Changing an antibody Fv against a STAS/SEC14 domain protein

The target is a STAS/SEC14 domain-containing protein from Myxococcota: MFRGVSNSELGLAVGVFSGDSNTDADYARYVEWLSDLLARHRHLARPVLVQIVERGNPVPNARWRIRIAEAARAVPSDALFVLVSDSALVRGTARAIGWLAPRAYEMRVCADIEEGLSVVEAWRGVALPELRELHDRACGRVGQAL

The starting Fv, numbered sequentially along each chain: VH: DVQLQESGPSLVKPSQTLSLTCSVTGDSISRRYWSWIRKFPGNRLEYMGYVASNGLTKYNPSLKSRISITRDTSKNQYYLDLNSVTTEDTATYYCANDANQYWGQGTLVTVSA VL: DIVLTQSPATLSVTPGNSVSLSCRASQSVSKALHWYQQKSHESPRLLIKYRSKRESGIPSRFRGRGRGTRFRLSINSVETEDFGMYFCQQTYTRPLTFGGGTKLEIK

This is the structural model for those sequences.
């Protein structure tokens, strides 16, 4: 399953892949979201994309990796891309071949979301509580203990 | 603490290349964006461009054909080359980190025949 | 390019009085507007980032506000160390641009 959100005022975006598998519709939704995001944010300086791959969610197959790479051509060279996964396989694959290949931007690979948020805040030089808010929205969180 | 220090000639003749060095201590230049900014007589500031942690560069379009920013990660230095200078390039040149929290002291470069 | 217009160009004030400096953008820069101080023979110093967030060590008499295209820097009870140049900068859209500056001087 894929869900993506953005904050255009701060040039931030968060995408989350969750569950043990993804349908073609999930990947199509990701590619469409990414293409729309990059078009809307075309002129923003130093935009940030945090991509989260939750436990058990697989690396995209070759067909979808090709389509993701095609959409990612619009990623500017001043962008920061942060990949977050607790899977050593996902992190190792991302380092070896990239997530949004070909790569013309800065990429960071993190083991957990707190590390990922910290990397973005350090890169921007400012606290970004809005980034945690985006993460919560991307996860589809509802009221707790209600 | 991060510290930045500009070095290079204070006088350059028209049509020559202005070349400056920024020496960085307290951080690795392979981990951040590193920029050049200049201040003209009359206090106008211009953001010239940067080199990213992956070595890629982005330049102000007003300088695109004349500017080159490079680095040497083994020396922890990055460089400005500005080609075909004129008297209009007379300015104080600063190096700075990506958040503009840390600036060098600045170096005045005069372009004069 | 986004043009930042600062006004007034020069502002004369007696220490103890309060002032407000203006920065107007030619198009929206959202919240990505920052303020710098530069004293004579010094490098620029970041005061306020993202319109209103004071940098560490900046006195509370410095306050920023605004949105979109209109921003102000307020200095309550100006002190003698506050005199110098003030610049705004936008980091919303490439290329990054600075305002022309306001000189704050003693009356």
């Amino acid at each position: 399953m894929f869900r993506g959100v953005s904050n255009s005022e701060l040039g931030l975006a968060v995408g989350v892949f969750s569950g043990d598998s993804n349908t073609d519709a999930d990947y199509a939704r990701y590619v469409e979201w990414l293409s729309d995001l990059l078009a809307r944010h075309r002129h923003l300086a130093r935009p940030v994309l945090v991509q989260i791959v939750e436990r058990g969610n697989p690396v995209p197959n070759a067909r979808w990796r090709i389509r993701i790479a095609e959409a990612a051509r619009a990623v500017p060279s001043d962008a920061l891309f942060v990949l977050v996964s607790d899977s050593a396989l996902v992190r190792g694959t991302a380092r070896a071949i990239g997530w949004l290949a070909p790569r013309a931007y800065e990429m960071r690979v993190c083991a957990d979301i707190e590390e990922g948020l910290s990397v973005v805040e350090a890169w921007r030089g400012v606290a970004l509580p809005e980034l945690r808010e985006l993460h919560d929205r991307a996860c589809g969180r509802v009221g707790q203990a209600l | 603490d991060v510290q930045l220090q500009e070095s290079g000639p204070s006088l350059v003749k028209p049509s020559q290349t202005l070349s400056l060095t920024c020496s960085v201590t307290g951080d690795s230049i392979s981990r951040r964006y590193w920029s050049w900014i200049r201040k003209f007589p009359g206090n106008r500031l211009e953001y010239m461009g940067y080199v990213a942690s992956n070595g890629l560069t982005k330049y102000n379009p007003s300088l695109k054909s004349r500017i080159s920013i490079t680095r040497d990660t083994s020396k922890n230095q990055y460089y400005l080359d500005l080609n075909s200078v004129t008297t209009e390039d007379t300015a104080t040149y600063y190096c700075a980190n990506d958040a503009n929290q840390y600036w060098g002291q600045g170096t005045l470069v005069t372009v004069s025949a | 390019d986004i043009v930042l217009t600062q006004s007034p160009a020069t502002l004369s004030v007696t220490p103890g009085n309060s002032v407000s400096l203006s920065c107007r953008a030619s198009q929206s820069v959202s919240k990505a507007l920052h303020w710098y101080q530069q004293k004579s023979h010094e490098s620029p110093r970041l005061l306020i980032k993202y319109r209103s967030k004071r940098e560490s060590g900046i006195p509370s008499r410095f306050r920023g506000r605004g949105r979109g295209t209109r921003f102000r820097l307020s200095i309550n009870s100006v002190e003698t160390e506050d005199f110098g140049m003030y610049f705004c900068q936008q980091t919303y859209t490439r290329p990054l641009t600075f305002g022309g500056g306001t000189k704050l001087e003693i009356k």

All structures and binding effects here come from computation, not measurement.

What does K to R at VL position 53, in CDR-L2, do to the starting sequence?

Prediction: Predicted affinity rises. Lysine only rests against target V126. Arginine keeps that contact and adds a hydrogen bond to the target's A127 backbone and a salt bridge with its E130, probably helped by a longer reach. This design becomes the parent sequence for further changes.

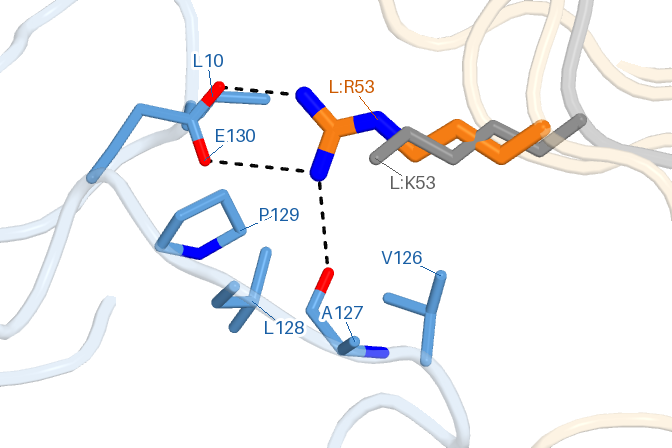
VL K53R near target V126, A127 and E130, with the old side chain gray, the new one orange and target residues blue. In every panel, a dashed line is a polar contact in that particular model; the description keeps to bonds found in a majority of the models.

What follows from D to E at VH position 98 (CDR-H3) together with T to M at VL position 91 (CDR-L3)?

Prediction: Predicted binding is about the same, so neither change is kept. Glutamate retains the backbone hydrogen bond to target R46 and adds bonding and packing with target W123. Methionine packs against R46, whereas threonine only grazes target A45. However, the glutamate lies near the target's negative E106, and repulsion may offset the gains.

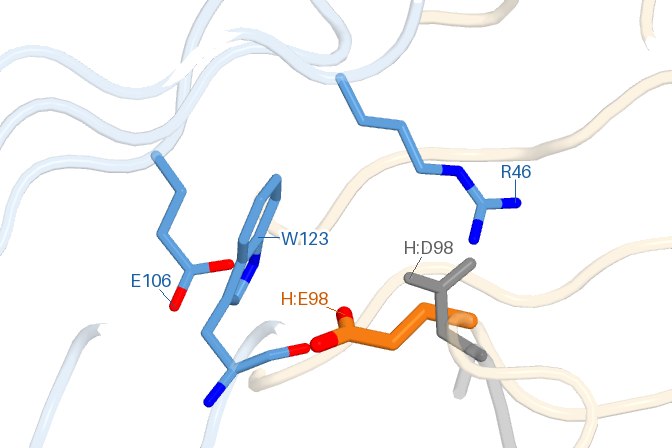
VH D98E with target R46, E106 and W123.

How does T to V at VL position 93, in CDR-L3, compare with the parent sequence?

Prediction: Predicted affinity holds level. Threonine brushes target H43 and A45, while the similarly sized, nonpolar valine settles against H43. Elsewhere, VH D98 loses its bond to target R46. The threonine stays.

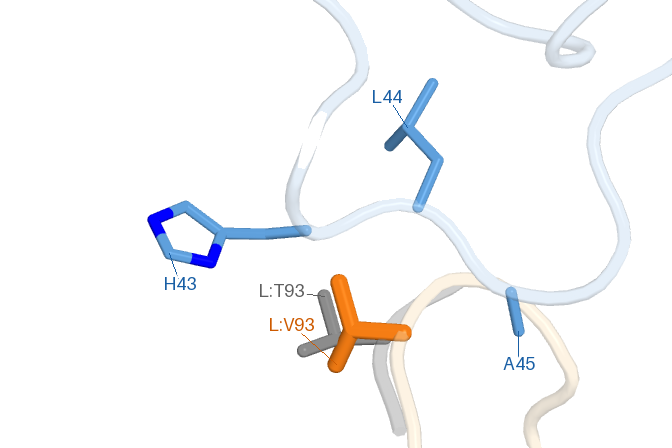
VL T93V beside target H43, L44 and A45.

What is the effect of Q to H at VH position 101, in CDR-H3?

Prediction: There is little difference in predicted binding. Glutamine has no consistent target contact, and histidine lies against target G125, which apparently offers the ring too little surface to matter. The change is dropped.

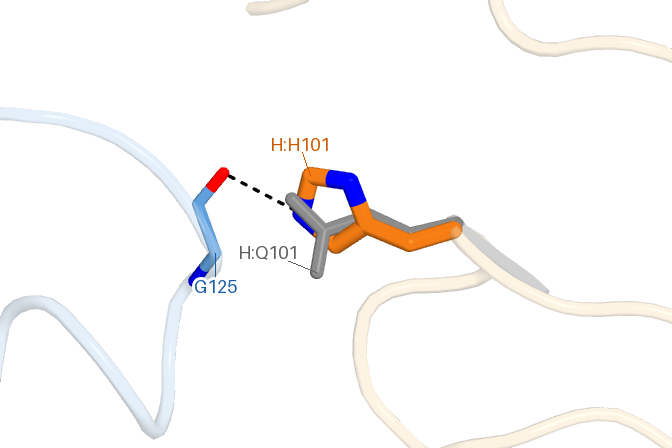
VH Q101H next to target G125.

What happens with K to V at VH position 58 (CDR-H2) plus Y to R at VL position 92 (CDR-L3)?

Prediction: Predicted binding is stronger. Lysine hardly reaches target S77, whereas valine packs against both S77 and D78. Arginine preserves tyrosine's packing on target L44 and its backbone pairing with A45, and also donates hydrogen bonds to the target's backbone at S8 and E9. Either change could be responsible, and both enter the parent sequence.

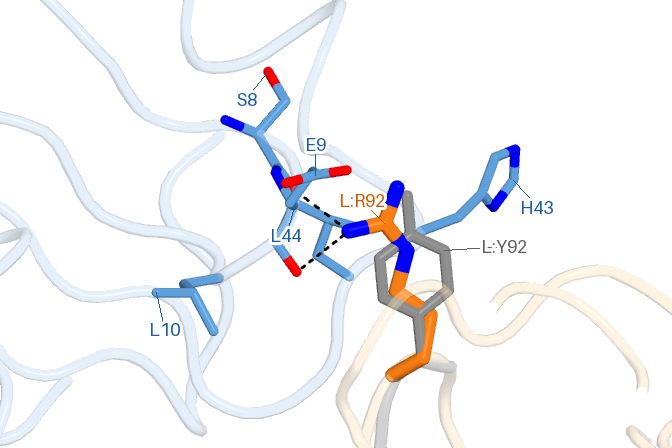
VL Y92R with target S8, E9 and L44.

What does the design with R to E at VL position 94, in CDR-L3, give?

Prediction: Predicted affinity falls sharply. The arginine bonds to the target's backbone at R42 and L44, packs against its A45, P76 and D78, and forms a salt bridge with D78. With glutamate, no reliable bound structure emerges. A negative side chain would be expected to repel D78 and cannot donate those hydrogen bonds. Arginine is retained.

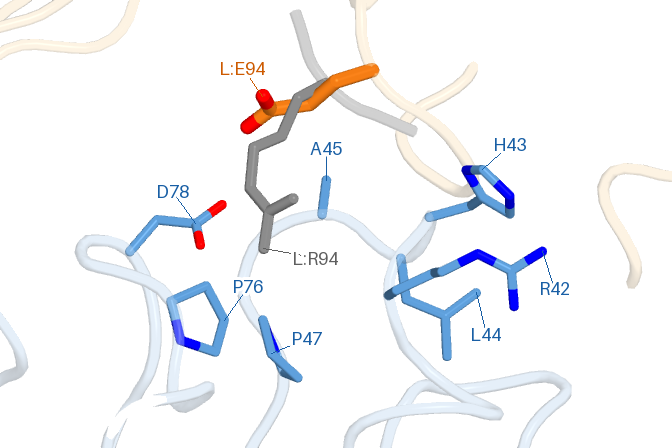
VL R94E and target R42, L44, A45, P76 and D78.

What about S to R at VL position 30 (CDR-L1) combined with R to W at VL position 94?

Prediction: Predicted binding is far weaker, and the Fv again cannot be placed with confidence. In the parent sequence, the serine rests on target E9 and the arginine pairs with target D78. Bulky, uncharged tryptophan cannot supply that salt bridge, though the change at position 30 may share the blame. Both are discarded.

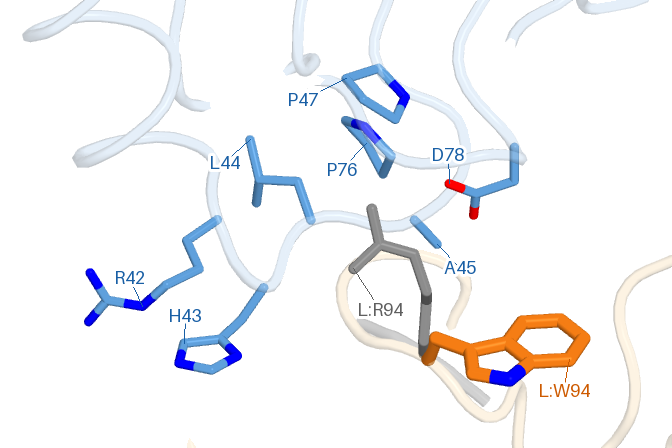
VL R94W and target R42, L44, A45, P76 and D78.

How does Q to H at VH position 101 fare in the present parent sequence?

Prediction: Once more, predicted affinity is essentially unchanged. Glutamine now bonds to the backbone of target G125, and histidine does likewise while adding some packing. VH Y47 and VH Y50 lose contact with target R46. The two side chains seem interchangeable, and glutamine stays.

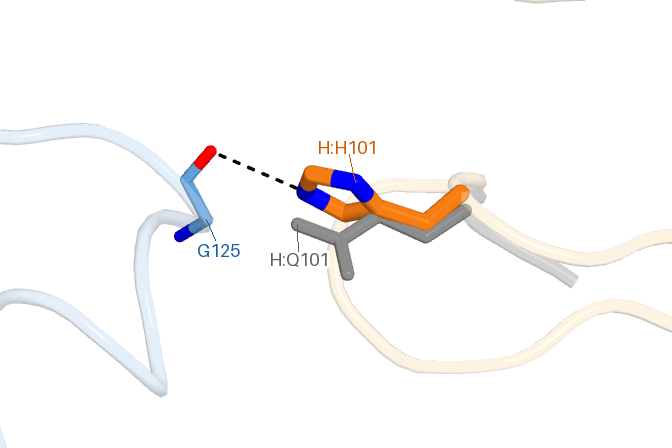
VH Q101H alongside target G125.

What comes of Y to F at VL position 50, in CDR-L2?

Prediction: A large fall in predicted affinity follows. Tyrosine packs against target L10 and V126 and hydrogen bonds to target R124. Phenylalanine, lacking the hydroxyl, keeps only V126. Other contacts shift too: VH Y33 and VH Y47 lose their bonds to target R46, while VL K31 gains a salt bridge with target E130. The hydroxyl may help hold the Fv in register, and tyrosine remains.

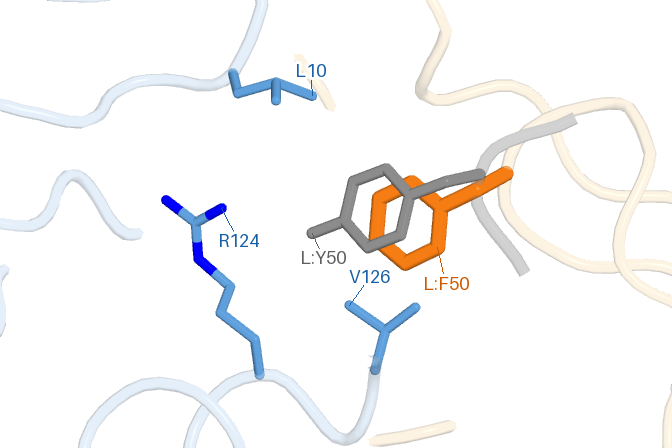
VL Y50F among target L10, R124 and V126.

What does Y to H at VH position 33, in CDR-H1, do?

Prediction: Predicted affinity rises. Tyrosine bonds to target R46 and packs against it and W123. Histidine keeps just the bond, while VH N100 gains one to the backbone of target A122. The smaller ring might let CDR-H3 settle closer, but the contacts do not clearly explain the gain. This design is the new parent sequence.

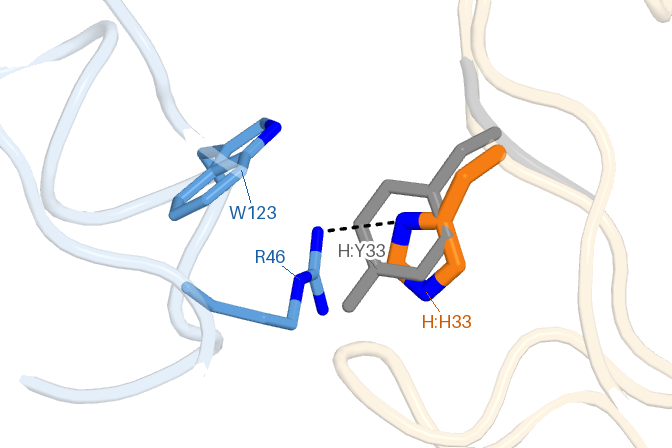
VH Y33H near target R46 and W123.

What results from E to V at VL position 55 (CDR-L2) with R to G at VL position 94?

Prediction: Predicted binding is weaker. Glutamate's faint contact with target G125 disappears with valine. Glycine gives up arginine's hydrogen bonds and salt bridge and only skims target H43 and A45, although VL T93 picks up a bond to the H43 backbone. Losing arginine is the likelier cause, and neither change is kept.

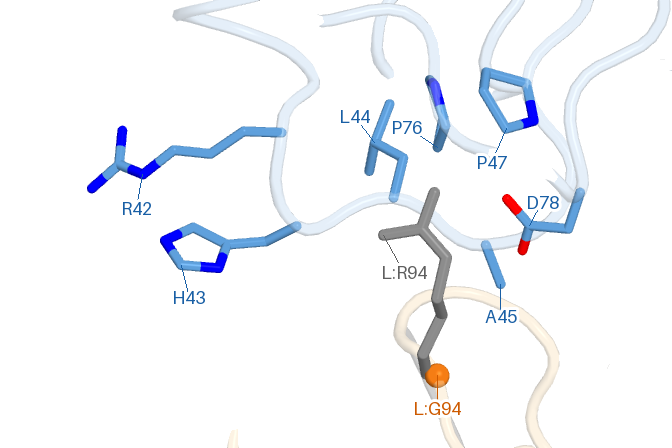
VL R94G with target R42, H43, L44, A45 and D78.

How does S to L at VH position 53, in CDR-H2, turn out?

Prediction: Predicted affinity drops steeply. Serine hydrogen bonds to target E106, whereas leucine can only press against it, probably leaving a charged group covered without a partner. VH N100 also loses its bond to target A122. Serine stays.

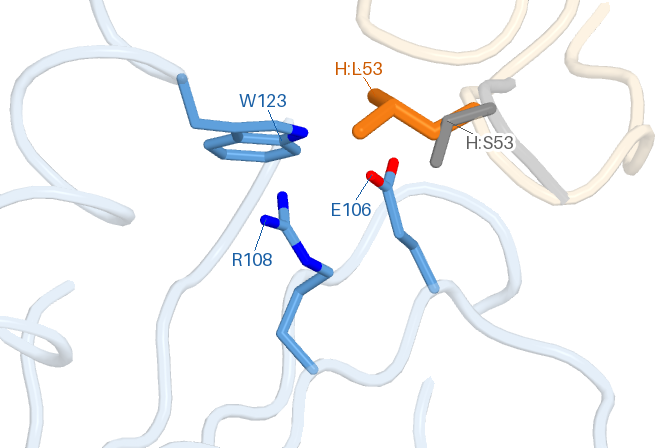
VH S53L beside target E106, R108 and W123.

What do S to K at VL position 30 and R to Q at VL position 94 do together?

Prediction: The pair gives weaker predicted binding and is set aside. Lysine makes fuller contact with target E9 than serine does. Glutamine still packs on target A45 and hydrogen bonds to D78, but lacks the salt bridge and the bonds to the target's R42 and L44 backbone. Polarity alone seems insufficient at position 94, though the two effects are not separated.

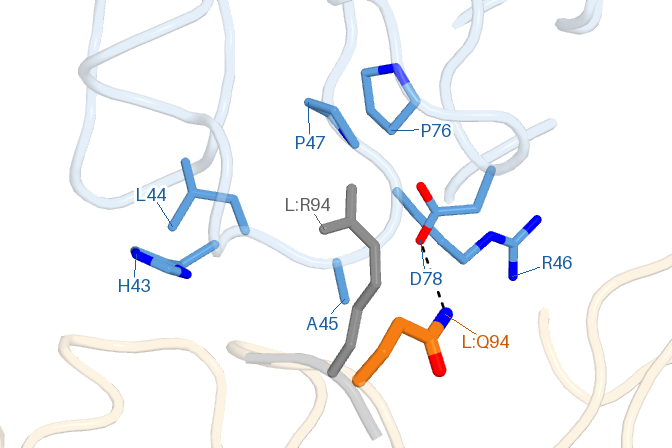
VL R94Q with target L44, A45, P76 and D78.

What is the result of L to I at VH position 56 and V to K at VH position 58, both in CDR-H2?

Prediction: Predicted binding is much weaker. Leucine lies against target A104 and Y105, while isoleucine, branching nearer its backbone, only grazes target S77 and R103. Restoring lysine trades valine's packing on target D78 for a glancing touch of S77. Shape probably matters along this loop, but either change could dominate. Both are rejected.

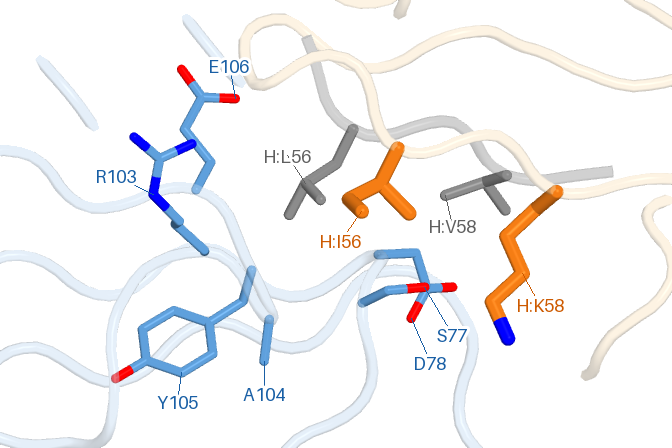
VH L56I and V58K near target S77, D78, R103, A104 and Y105.

What does R to Y at VL position 94 do by itself?

Prediction: Predicted affinity falls a long way. Tyrosine makes only marginal contact with target H43, A45 and D78, reproducing neither arginine's hydrogen bonds nor its salt bridge. This supports the inference that the site needs a long, positive hydrogen bond donor. The parent sequence stands.

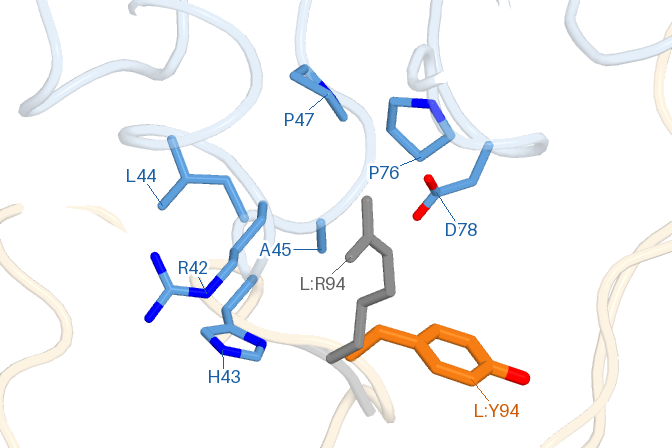
VL R94Y with target H43, A45, P76 and D78.

What happens to Y to F at VL position 50 now that VH carries H33?

Prediction: Predicted binding is again far weaker, and the change is not kept. This time phenylalanine preserves the packing on both target L10 and V126, losing only the hydrogen bond to target R124. That points to the hydroxyl as the important feature.

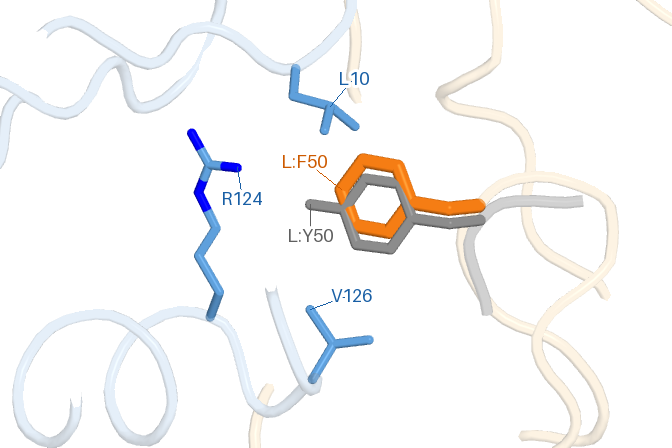
VL Y50F with target L10, R124 and V126.

The best design overall carries VH Y33H and K58V with VL K53R and Y92R. Its modelled interface is confident, and its predicted binding is far stronger than that of the starting Fv.

Its sequence is: VH: DVQLQESGPSLVKPSQTLSLTCSVTGDSISRRHWSWIRKFPGNRLEYMGYVASNGLTVYNPSLKSRISITRDTSKNQYYLDLNSVTTEDTATYYCANDANQYWGQGTLVTVSA VL: DIVLTQSPATLSVTPGNSVSLSCRASQSVSKALHWYQQKSHESPRLLIKYRSRRESGIPSRFRGRGRGTRFRLSINSVETEDFGMYFCQQTRTRPLTFGGGTKLEIK

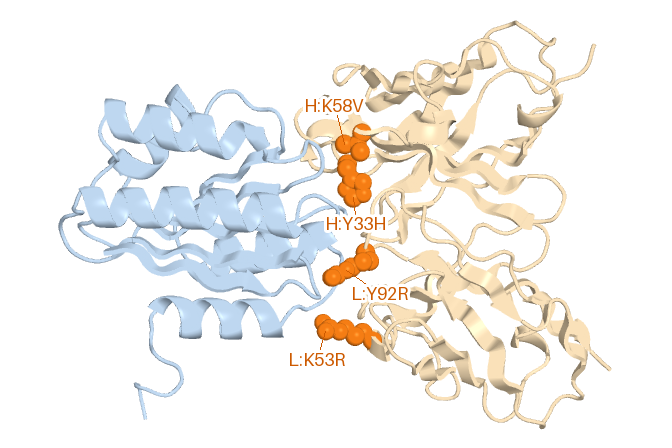
The whole final complex, with the target pale blue, the binder pale orange and side chains that differ from the start as orange spheres.

Against this target, the predictions favor hydrogen bond donors placed at acidic side chains and exposed backbone. Arginine suits VL 94, facing target D78 and the R42 and L44 backbone, and VL 53, facing target E130. They also favor tyrosine at VL 50 for target R124, small polar serine at VH 53 for target E106, and histidine over tyrosine at VH 33 beside target R46. With less certainty, because the changes come in pairs, they favor arginine at VL 92 and nonpolar packing from leucine at VH 56 and valine at VH 58.

The predictions argue against replacing VL R94, removing the hydroxyl of VL Y50, or putting leucine at VH 53. Extra packing alone, at VL 93 or VH 101, brings no predicted benefit.